Q: The target is the Rho-GAP domain of human Rho GTPase-activating protein 21: VRLDDCPPAHTNRYIPLIVDICCKLVEERGLEYTGIYRVPGNNAAISSMQEELNKGMADIDIQDDKWRDLNVISSLLKSFFRKLPEPLFTNDKYADFIEANRKEDPLDRLKTLKRLIHDLPEHHYETLKFLSAHLKTVAENSEKNKMEPRNLAIVFGPTLVRTSEDNMTHMVTHMPDQYKIVETLIQHHDWFF

The starting design is a 63-residue minibinder: MSKKLFEAFLAALEQILYRVPGLSDKKAKEILEEVRNDHDYAKLNRDGLFLIMIQVILDAFKQ

The predicted pose of the binder on its target:
């Protein structure tokens, strides 16, 4: 499902409801959970939850025991972004983001990244803003959860900053750029958004 | 999935592991050999190998 075709969050029509739910549950229940986003959920539980979500979001009971497993919730969020037909940072801007990250002057790098982010289609921009704010909140609790900006960026970077074709060759060349871009966004969230 | 996919995955992982700050070349080679010899990883499709790569890299960073 394309990002702009997802059922929207009630509070912001430009972000997917599943992103809103997962981020809020992690913030309500998991900010002190050691290894949040690092520890994968049970595959059968993830598949069961994905099947339930595909039947419709309106009947979801987040008080159900299925929604108490933080590792399943975090895995659903990661899977959502990984399965997007177009990546969150978009396929068209992928090379531009990599090139921007490689600028040697730190200020020029930050300004170029900001321009590229603000040129994203509205659904992509708003979802990235929301996710970045969430990851910043998680990282602010790193003394307890042990997930610093770099750790979160390694988890999300290759999933968010990629081409639409999953090419392992690109990761060889670009993995450091992929996570450094996301790490930079988390570290400087207020400047980018 | 094909053996070509798994070998491409191993090649990518190797180069990335050598760039992990604080990870010795000896430890990087040990991690790579553990992954190379894991029969369950060799069966994974592209999505599964992608997830394993992220997990291995994340675990290799100092934390």
């Amino acid at each position: 499902v394309r990002l702009d075709d997802c059922p929207p969050a009630h509070t912001n029509r430009y972000i997917p409801l599943i992103v809103d739910i997962c981020c809020k549950l992690v913030e309500e229940r998991g900010l002190e959970y050691t290894g949040i986003y690092r520890v994968p959920g049970n595959n059968a539980a993830i598949s069961s939850m994905q099947e339930e979500l595909n039947k419709g979001m309106a009947d979801i009971d987040i008080q159900d025991d299925k929604w108490r497993d933080l590792n399943v919730i975090s895995s659903l969020l990661k899977s959502f972004f990984r399965k997007l037909p177009e990546p969150l940072f978009t396929n068209d801007k992928y090379a531009d983001f990599i090139e921007a990250n490689r600028k040697e002057d730190p200020l020029d790098r930050l300004k170029t990244l900001k321009r590229l982010i603000h040129d994203l289609p509205e659904h992509h921009y708003e979802t990235l803003k929301f996710l970045s704010a969430h990851l910043k909140t998680v990282a602010e609790n790193s003394e307890k959860n042990k997930m610093e900006p770099r750790n979160l960026a390694i988890v999300f970077g290759p999933t968010l900053v990629r081409t639409s074709e999953d090419n392992m060759t690109h990761m060889v060349t670009h993995m450091p750029d992929q996570y450094k871009i996301v790490e930079t966004l988390i570290q400087h969230h207020d400047w980018f958004f | 999935m094909s053996k070509k996919l798994f070998e491409a995955f191993l090649a990518a992982l190797e180069q990335i592991l050598y760039r992990v700050p604080g990870l010795s070349d000896k430890k990087a080679k040990e991690i790579l050999e553990e992954v190379r010899n894991d029969h369950d990883y060799a069966k994974l499709n592209r999505d599964g190998l992608f997830l394993i790569m992220i997990q291995v890299i994340l675990d290799a960073f100092k934390q």

Where do they meet?

A: The binder's first and third helices lie against a largely helical site. The target offers a nonpolar surface including Ile154, Val155, Pro158, Met168, Met171, Val172 and Met175, alongside charged Arg38, Arg82 and Asp166. All structures and binding outcomes here are computed, not measured.

Q: With proline in place of Met1 and glutamine in place of Ile16, how does the binder compare with the start?

A: It is predicted to bind worse. In the first helix, Ile16 rests against target Met171 and Met175. Glutamine keeps the latter contact and hydrogen-bonds to the target backbone at Met171 and Val172. Binder position 1 makes no steady contact either way. Neither substitution can be blamed alone, and the start remains the working design.

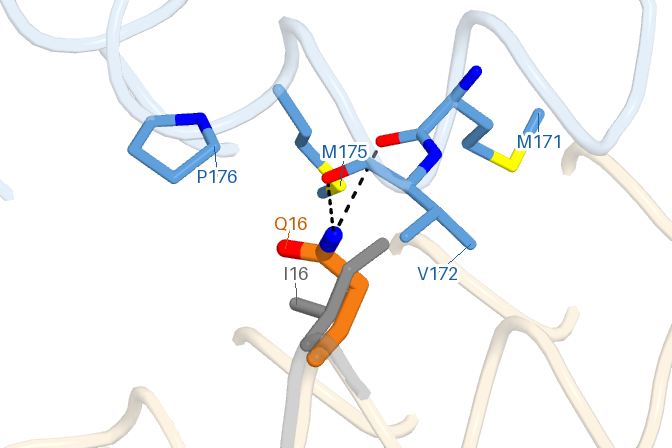
Glutamine (orange) in place of Ile16 (gray), with target Met171, Val172 and Met175 (blue). In every panel, a dashed line is a polar contact in that particular model; the description keeps to bonds found in a majority of the models.

Q: With tyrosine in place of both Leu51 and Gln63, does it hold on as well as before?

A: No, the predicted hold is weaker. In the third helix, Leu51 touches target Arg82, whereas tyrosine meets target Pro40. At the binder's tail, Tyr63 trades a hydrogen bond with target Asn151 for bonds to Arg38, Glu148 and Arg150. Contacts lost along the first helix may help offset those gains.

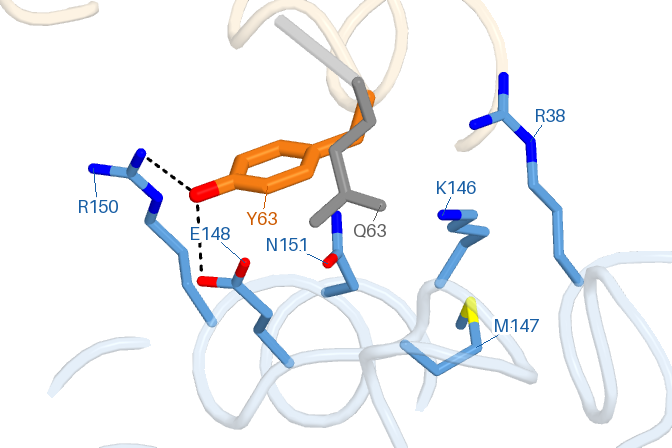
Tyrosine in place of Gln63, with target Arg38, Glu148, Arg150 and Asn151.

Q: Would phenylalanine in place of Ile54 and threonine in place of Gln63 be a setback?

A: Yes, predicted binding worsens greatly. Ile54 sits against target Val155 and Pro158, and Gln63 hydrogen-bonds to target Asn151, but the variant cannot be placed reliably. The ring may be too bulky there, though this step does not isolate it.

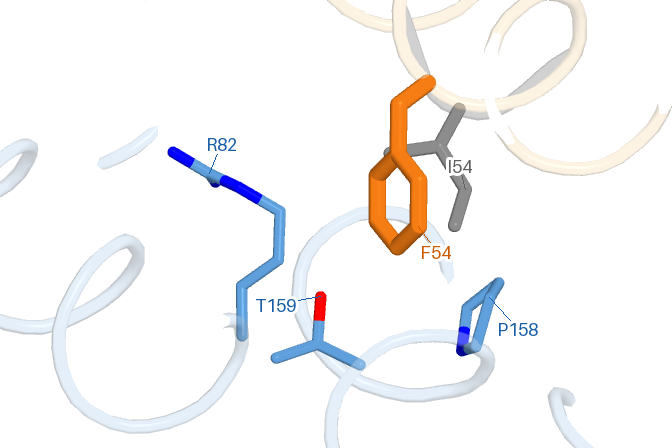
Phenylalanine in place of Ile54, with the old binder laid onto the new pose, near target Arg82, Pro158 and Thr159.

Q: If we put phenylalanine in place of Gln15 and tyrosine in place of Arg19, do we lose affinity?

A: Yes, predicted affinity falls sharply. In the first helix, Gln15 touches target Val172, while Arg19 bonds to that residue's backbone and leans on target Pro176. The aromatic pair yields no trustworthy pose, perhaps because rigid rings fit this edge poorly.

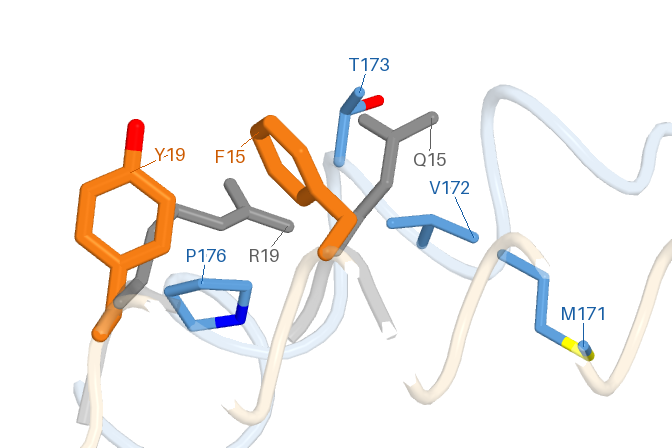
Phenylalanine in place of Gln15 and tyrosine in place of Arg19, with target Val172 and Pro176.

Q: How does the binder compare with lysine in place of Arg46 and arginine in place of Gln55?

A: It is predicted to bind far worse. The original third-helix residues hydrogen-bond to the target backbone, Arg46 at Asp166 and Gln55 at Arg38. The variant's placement is too uncertain for contacts to explain the loss.

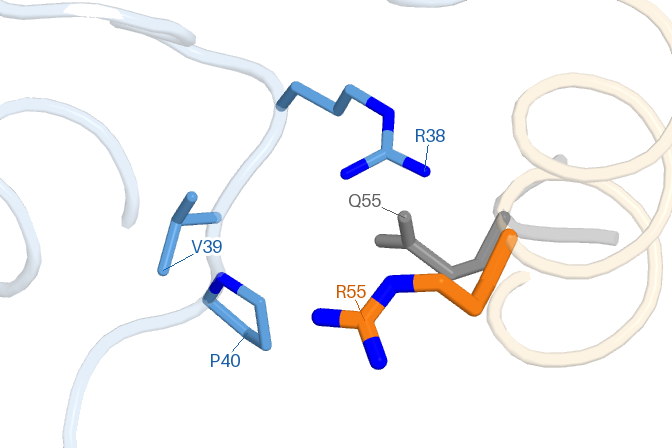
Arginine in place of Gln55, with target Arg38, Val39 and Pro40.

Q: Does it hold on as well with just lysine in place of Arg19?

A: Yes, and it is predicted to hold better, so this becomes the working design. Lysine, also long and positive, keeps the backbone bond to target Val172 and the contact with Pro176. Elsewhere, binder Arg46 gains a salt bridge to target Asp166, and binder Phe50 reaches target Asn167. The benefit may therefore be indirect.

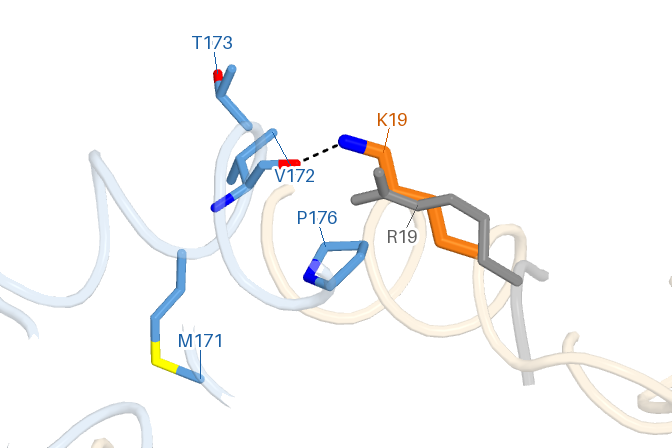
Lysine in place of Arg19, with target Val172 and Pro176.

Q: Would glutamine in place of Ile16 and methionine in place of Lys62 set the binder back?

A: No, predicted binding improves, and both are carried forward. Lys62, late in the third helix, has no steady partner, whereas methionine nestles against target Arg38, Lys146, Met147 and Asn151. A neutral, flexible chain plausibly suits that positive neighborhood better. Gln16 gives up packing against target Met171 and Val172, bonds to the latter's backbone and still touches Met175. The credit belongs to the pair.

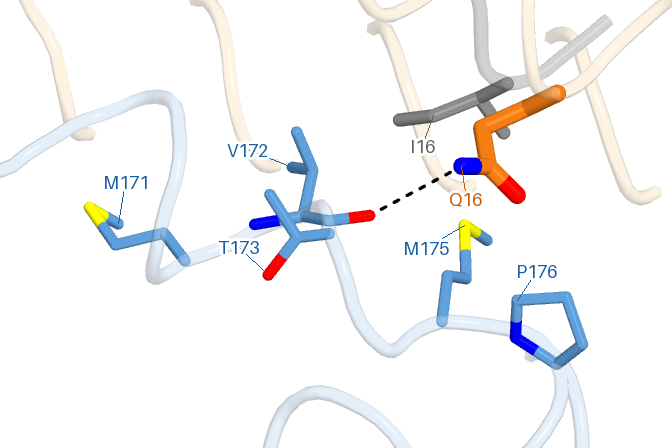
Glutamine in place of Ile16, with target Met171, Val172 and Met175.

Q: Does glutamine in place of Phe50 cost affinity?

A: No, predicted affinity is about the same, and the working design stays. The third-helix ring lies against target Arg82, Pro158 and Met171. Glutamine still touches Met171 and hydrogen-bonds to Arg82 and the Pro158 backbone, so polar bonds seem to compensate for lost packing.

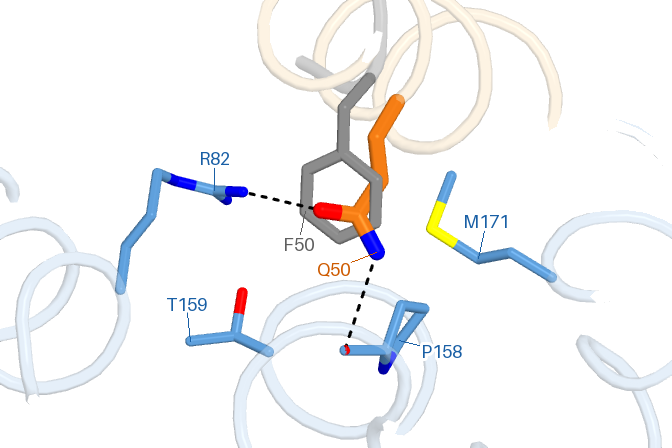
Glutamine in place of Phe50, with target Arg82, Pro158 and Met171.

Q: How do proline in place of Met1 and leucine in place of Phe50 compare with the working design?

A: Modelled binding is comparable, and neither is kept. Binder position 1 still has no steady partner. Leucine retains target Met171 but loses Arg82 and Pro158, again suggesting that the ring is dispensable.

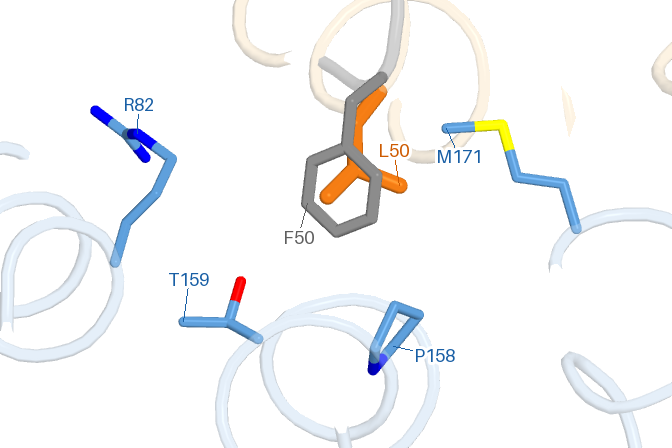
Leucine in place of Phe50, with target Arg82, Pro158 and Met171.

Q: With valine in place of Phe61, is the hold as good as before?

A: No, it is predicted to hold less well. Near the end of the third helix, Phe61 spans target Arg150, Ile154 and Tyr179. Valine reaches only Ile154, and is probably too short to cover this patch.

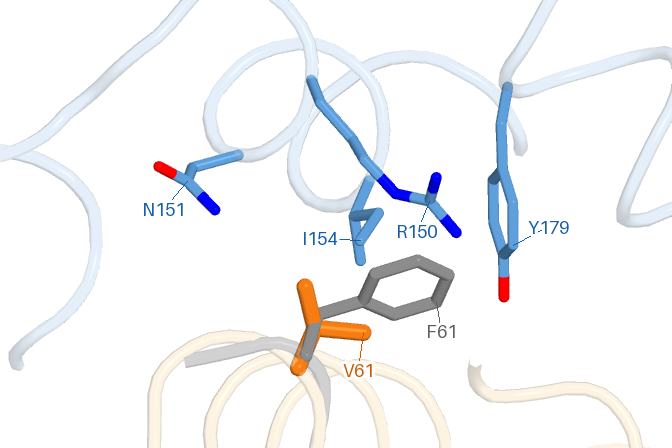
Valine in place of Phe61, with target Arg150, Ile154 and Tyr179.

Q: Would lysine in place of Arg46 and histidine in place of Phe50 be a move backward?

A: No, the prediction is more like standing still, so the working design is unchanged. Lysine preserves the salt bridge to target Asp166 and adds a bond to its backbone. Histidine keeps target Pro158 and Met171 but loses Arg82. Similar charge and a similar flat shape may preserve enough of the fit.

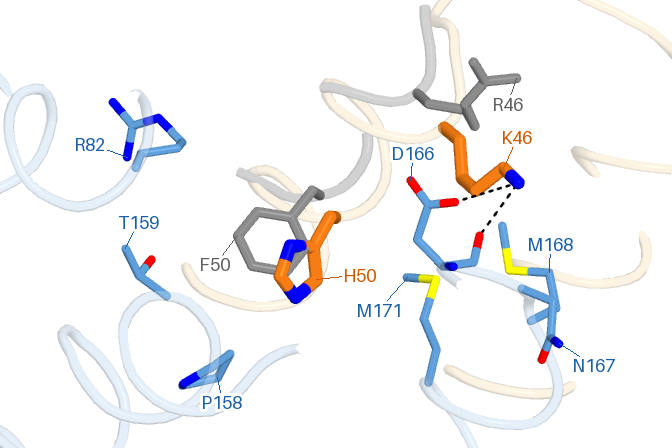
Lysine in place of Arg46 and histidine in place of Phe50, with target Arg82, Pro158, Asp166 and Met171.

Q: If we put leucine in place of Phe50 and arginine in place of Gln55, do we lose affinity?

A: No, predicted affinity rises greatly, and both join the working design. Leucine here keeps the ring's target partners, Arg82, Pro158 and Met171. Arg55 loses glutamine's backbone bond to target Arg38 and only grazes it and Pro40. Binder Phe9 and Ala12 gain contact with target Val172, and binder Arg46 bonds to the backbone of target Glu165, while Gln16 loses contacts.

These shifts do not readily explain so large a gain. Each substitution fares differently in its earlier pairing, so the surrounding sequence probably matters.

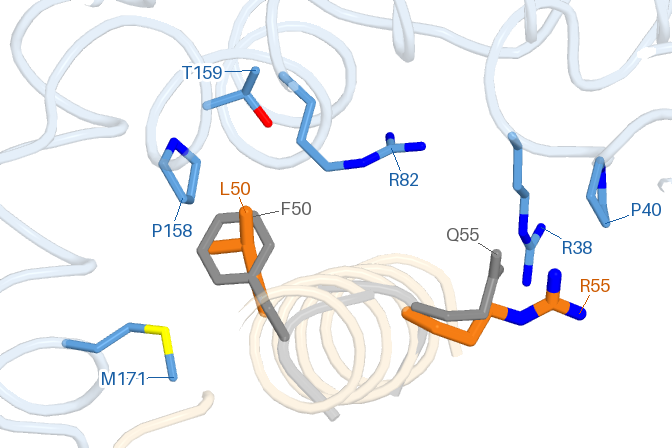
Leucine in place of Phe50 and arginine in place of Gln55, with target Arg38, Pro40, Arg82, Pro158 and Met171.

Q: On this working design, how does valine in place of Phe61 compare?

A: It is predicted to bind far worse. Valine again keeps target Ile154 while losing Arg150 and Tyr179. Binder Asp47 and Leu50 also lose their packing against target Arg82, suggesting that the ring helps seat the whole helix.

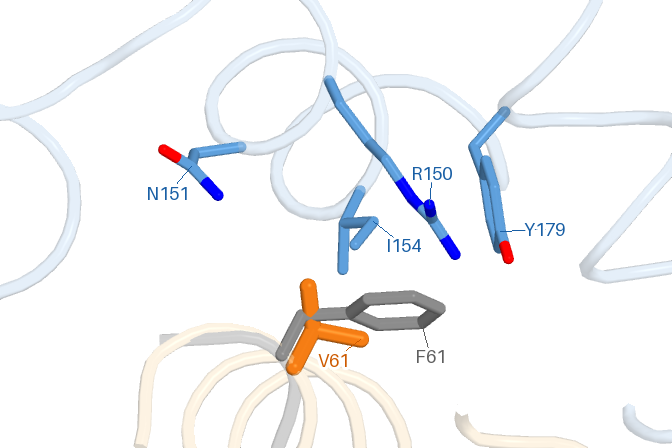
Valine in place of Phe61, with target Arg150, Asn151, Ile154 and Tyr179.

Q: Does the binder hold on as well with glutamate in place of Leu5?

A: Yes, about as well in the prediction, though the substitution is not kept. Leu5, early in the first helix, touches target Met168, while glutamate finds no lasting partner. That contact appears to contribute little.

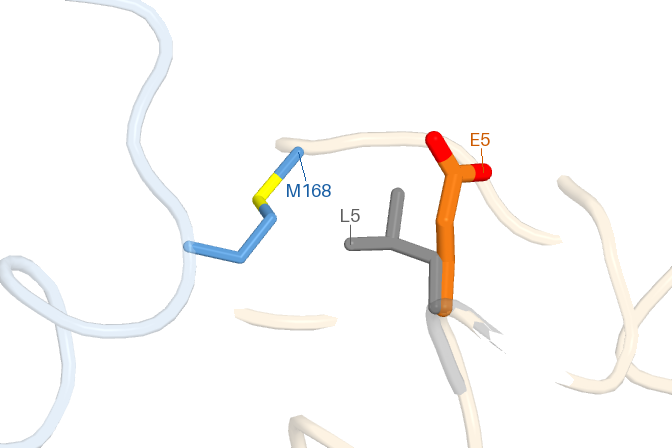
Glutamate in place of Leu5, with target Met168.

Q: Would leucine in place of Ile54 and tryptophan in place of Met62 be a setback?

A: Yes, predicted binding is far worse, with no reliable pose. Ile54 fits against target Val155 and Pro158, and Met62 among target Arg38, Lys146, Met147 and Asn151. Altered branching or a bulky ring could spoil those fits, but this step cannot separate them.

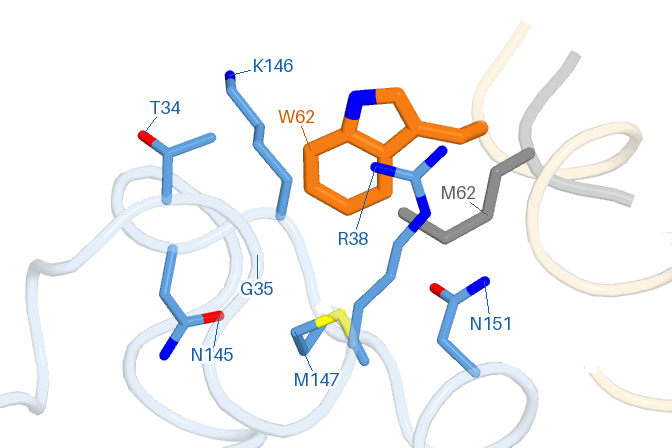
Tryptophan in place of Met62, with target Arg38, Lys146, Met147 and Asn151.

Q: Do we lose affinity with tyrosine in place of Arg46?

A: No, computed affinity is roughly kept, and the working design stays. Arginine's salt bridge to target Asp166 and backbone bond to Glu165 give way to packing against Asp166, Met168 and Met171. Binder Asp47 also gains a salt bridge to target Arg162, which may help balance the exchange.

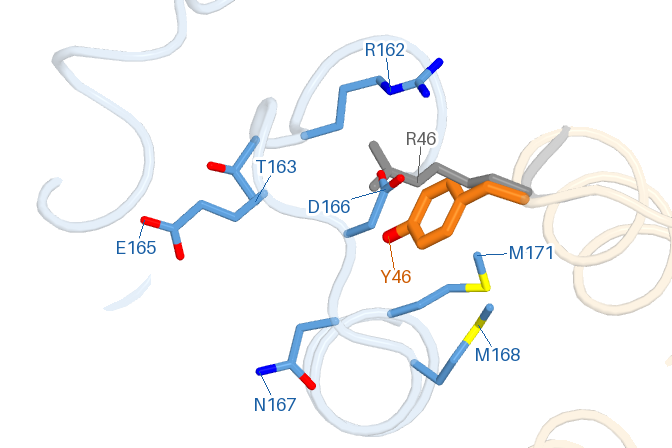
Tyrosine in place of Arg46, with target Arg162, Glu165, Asp166, Met168 and Met171.

Q: Which design comes out best overall?

A: The one carrying Gln16, Lys19, Leu50, Arg55 and Met62, which has a confidently modelled interface and is predicted to bind far better than the start: MSKKLFEAFLAALEQQLYKVPGLSDKKAKEILEEVRNDHDYAKLNRDGLLLIMIRVILDAFMQ

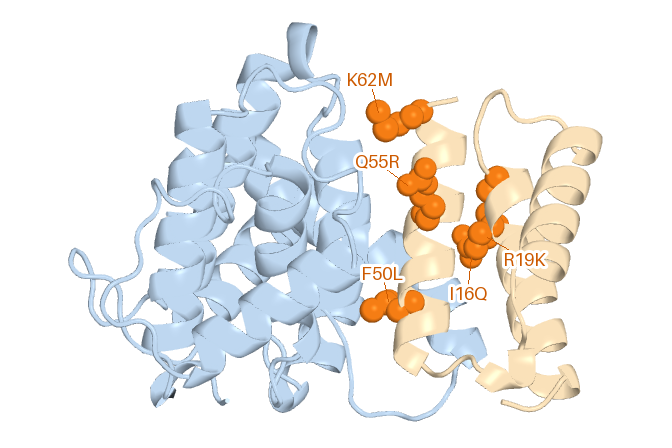
The final complex, with the target pale blue, the binder pale orange and side chains that differ from the start as orange spheres.

Q: What does this target want from a binder?

A: The predictions favor a nonpolar third-helix face, with binder Leu50, Met53, Ile54, Ile57 and Leu58 covering the target around Ile154, Pro158, Met171 and Met175. The clearest preference is for phenylalanine's reach at binder position 61. Beside it, flexible Met62 fills a positively charged patch, and Asp59 pairs with target Arg38. On the first helix, lysine is favored over arginine at 19.

Binder positions 5, 46 and 50 tolerate varied chemistry, although the largest predicted gain comes from Leu50 together with Arg55. The predictions argue against shrinking Phe61 to valine. From paired substitutions only, they also caution against replacing Ile54 or adding aromatic rings at 15, 19, 51, 62 and 63. They favor judging substitutions in combination, since Gln16 and Arg55 each appear in both weaker and stronger predicted binders.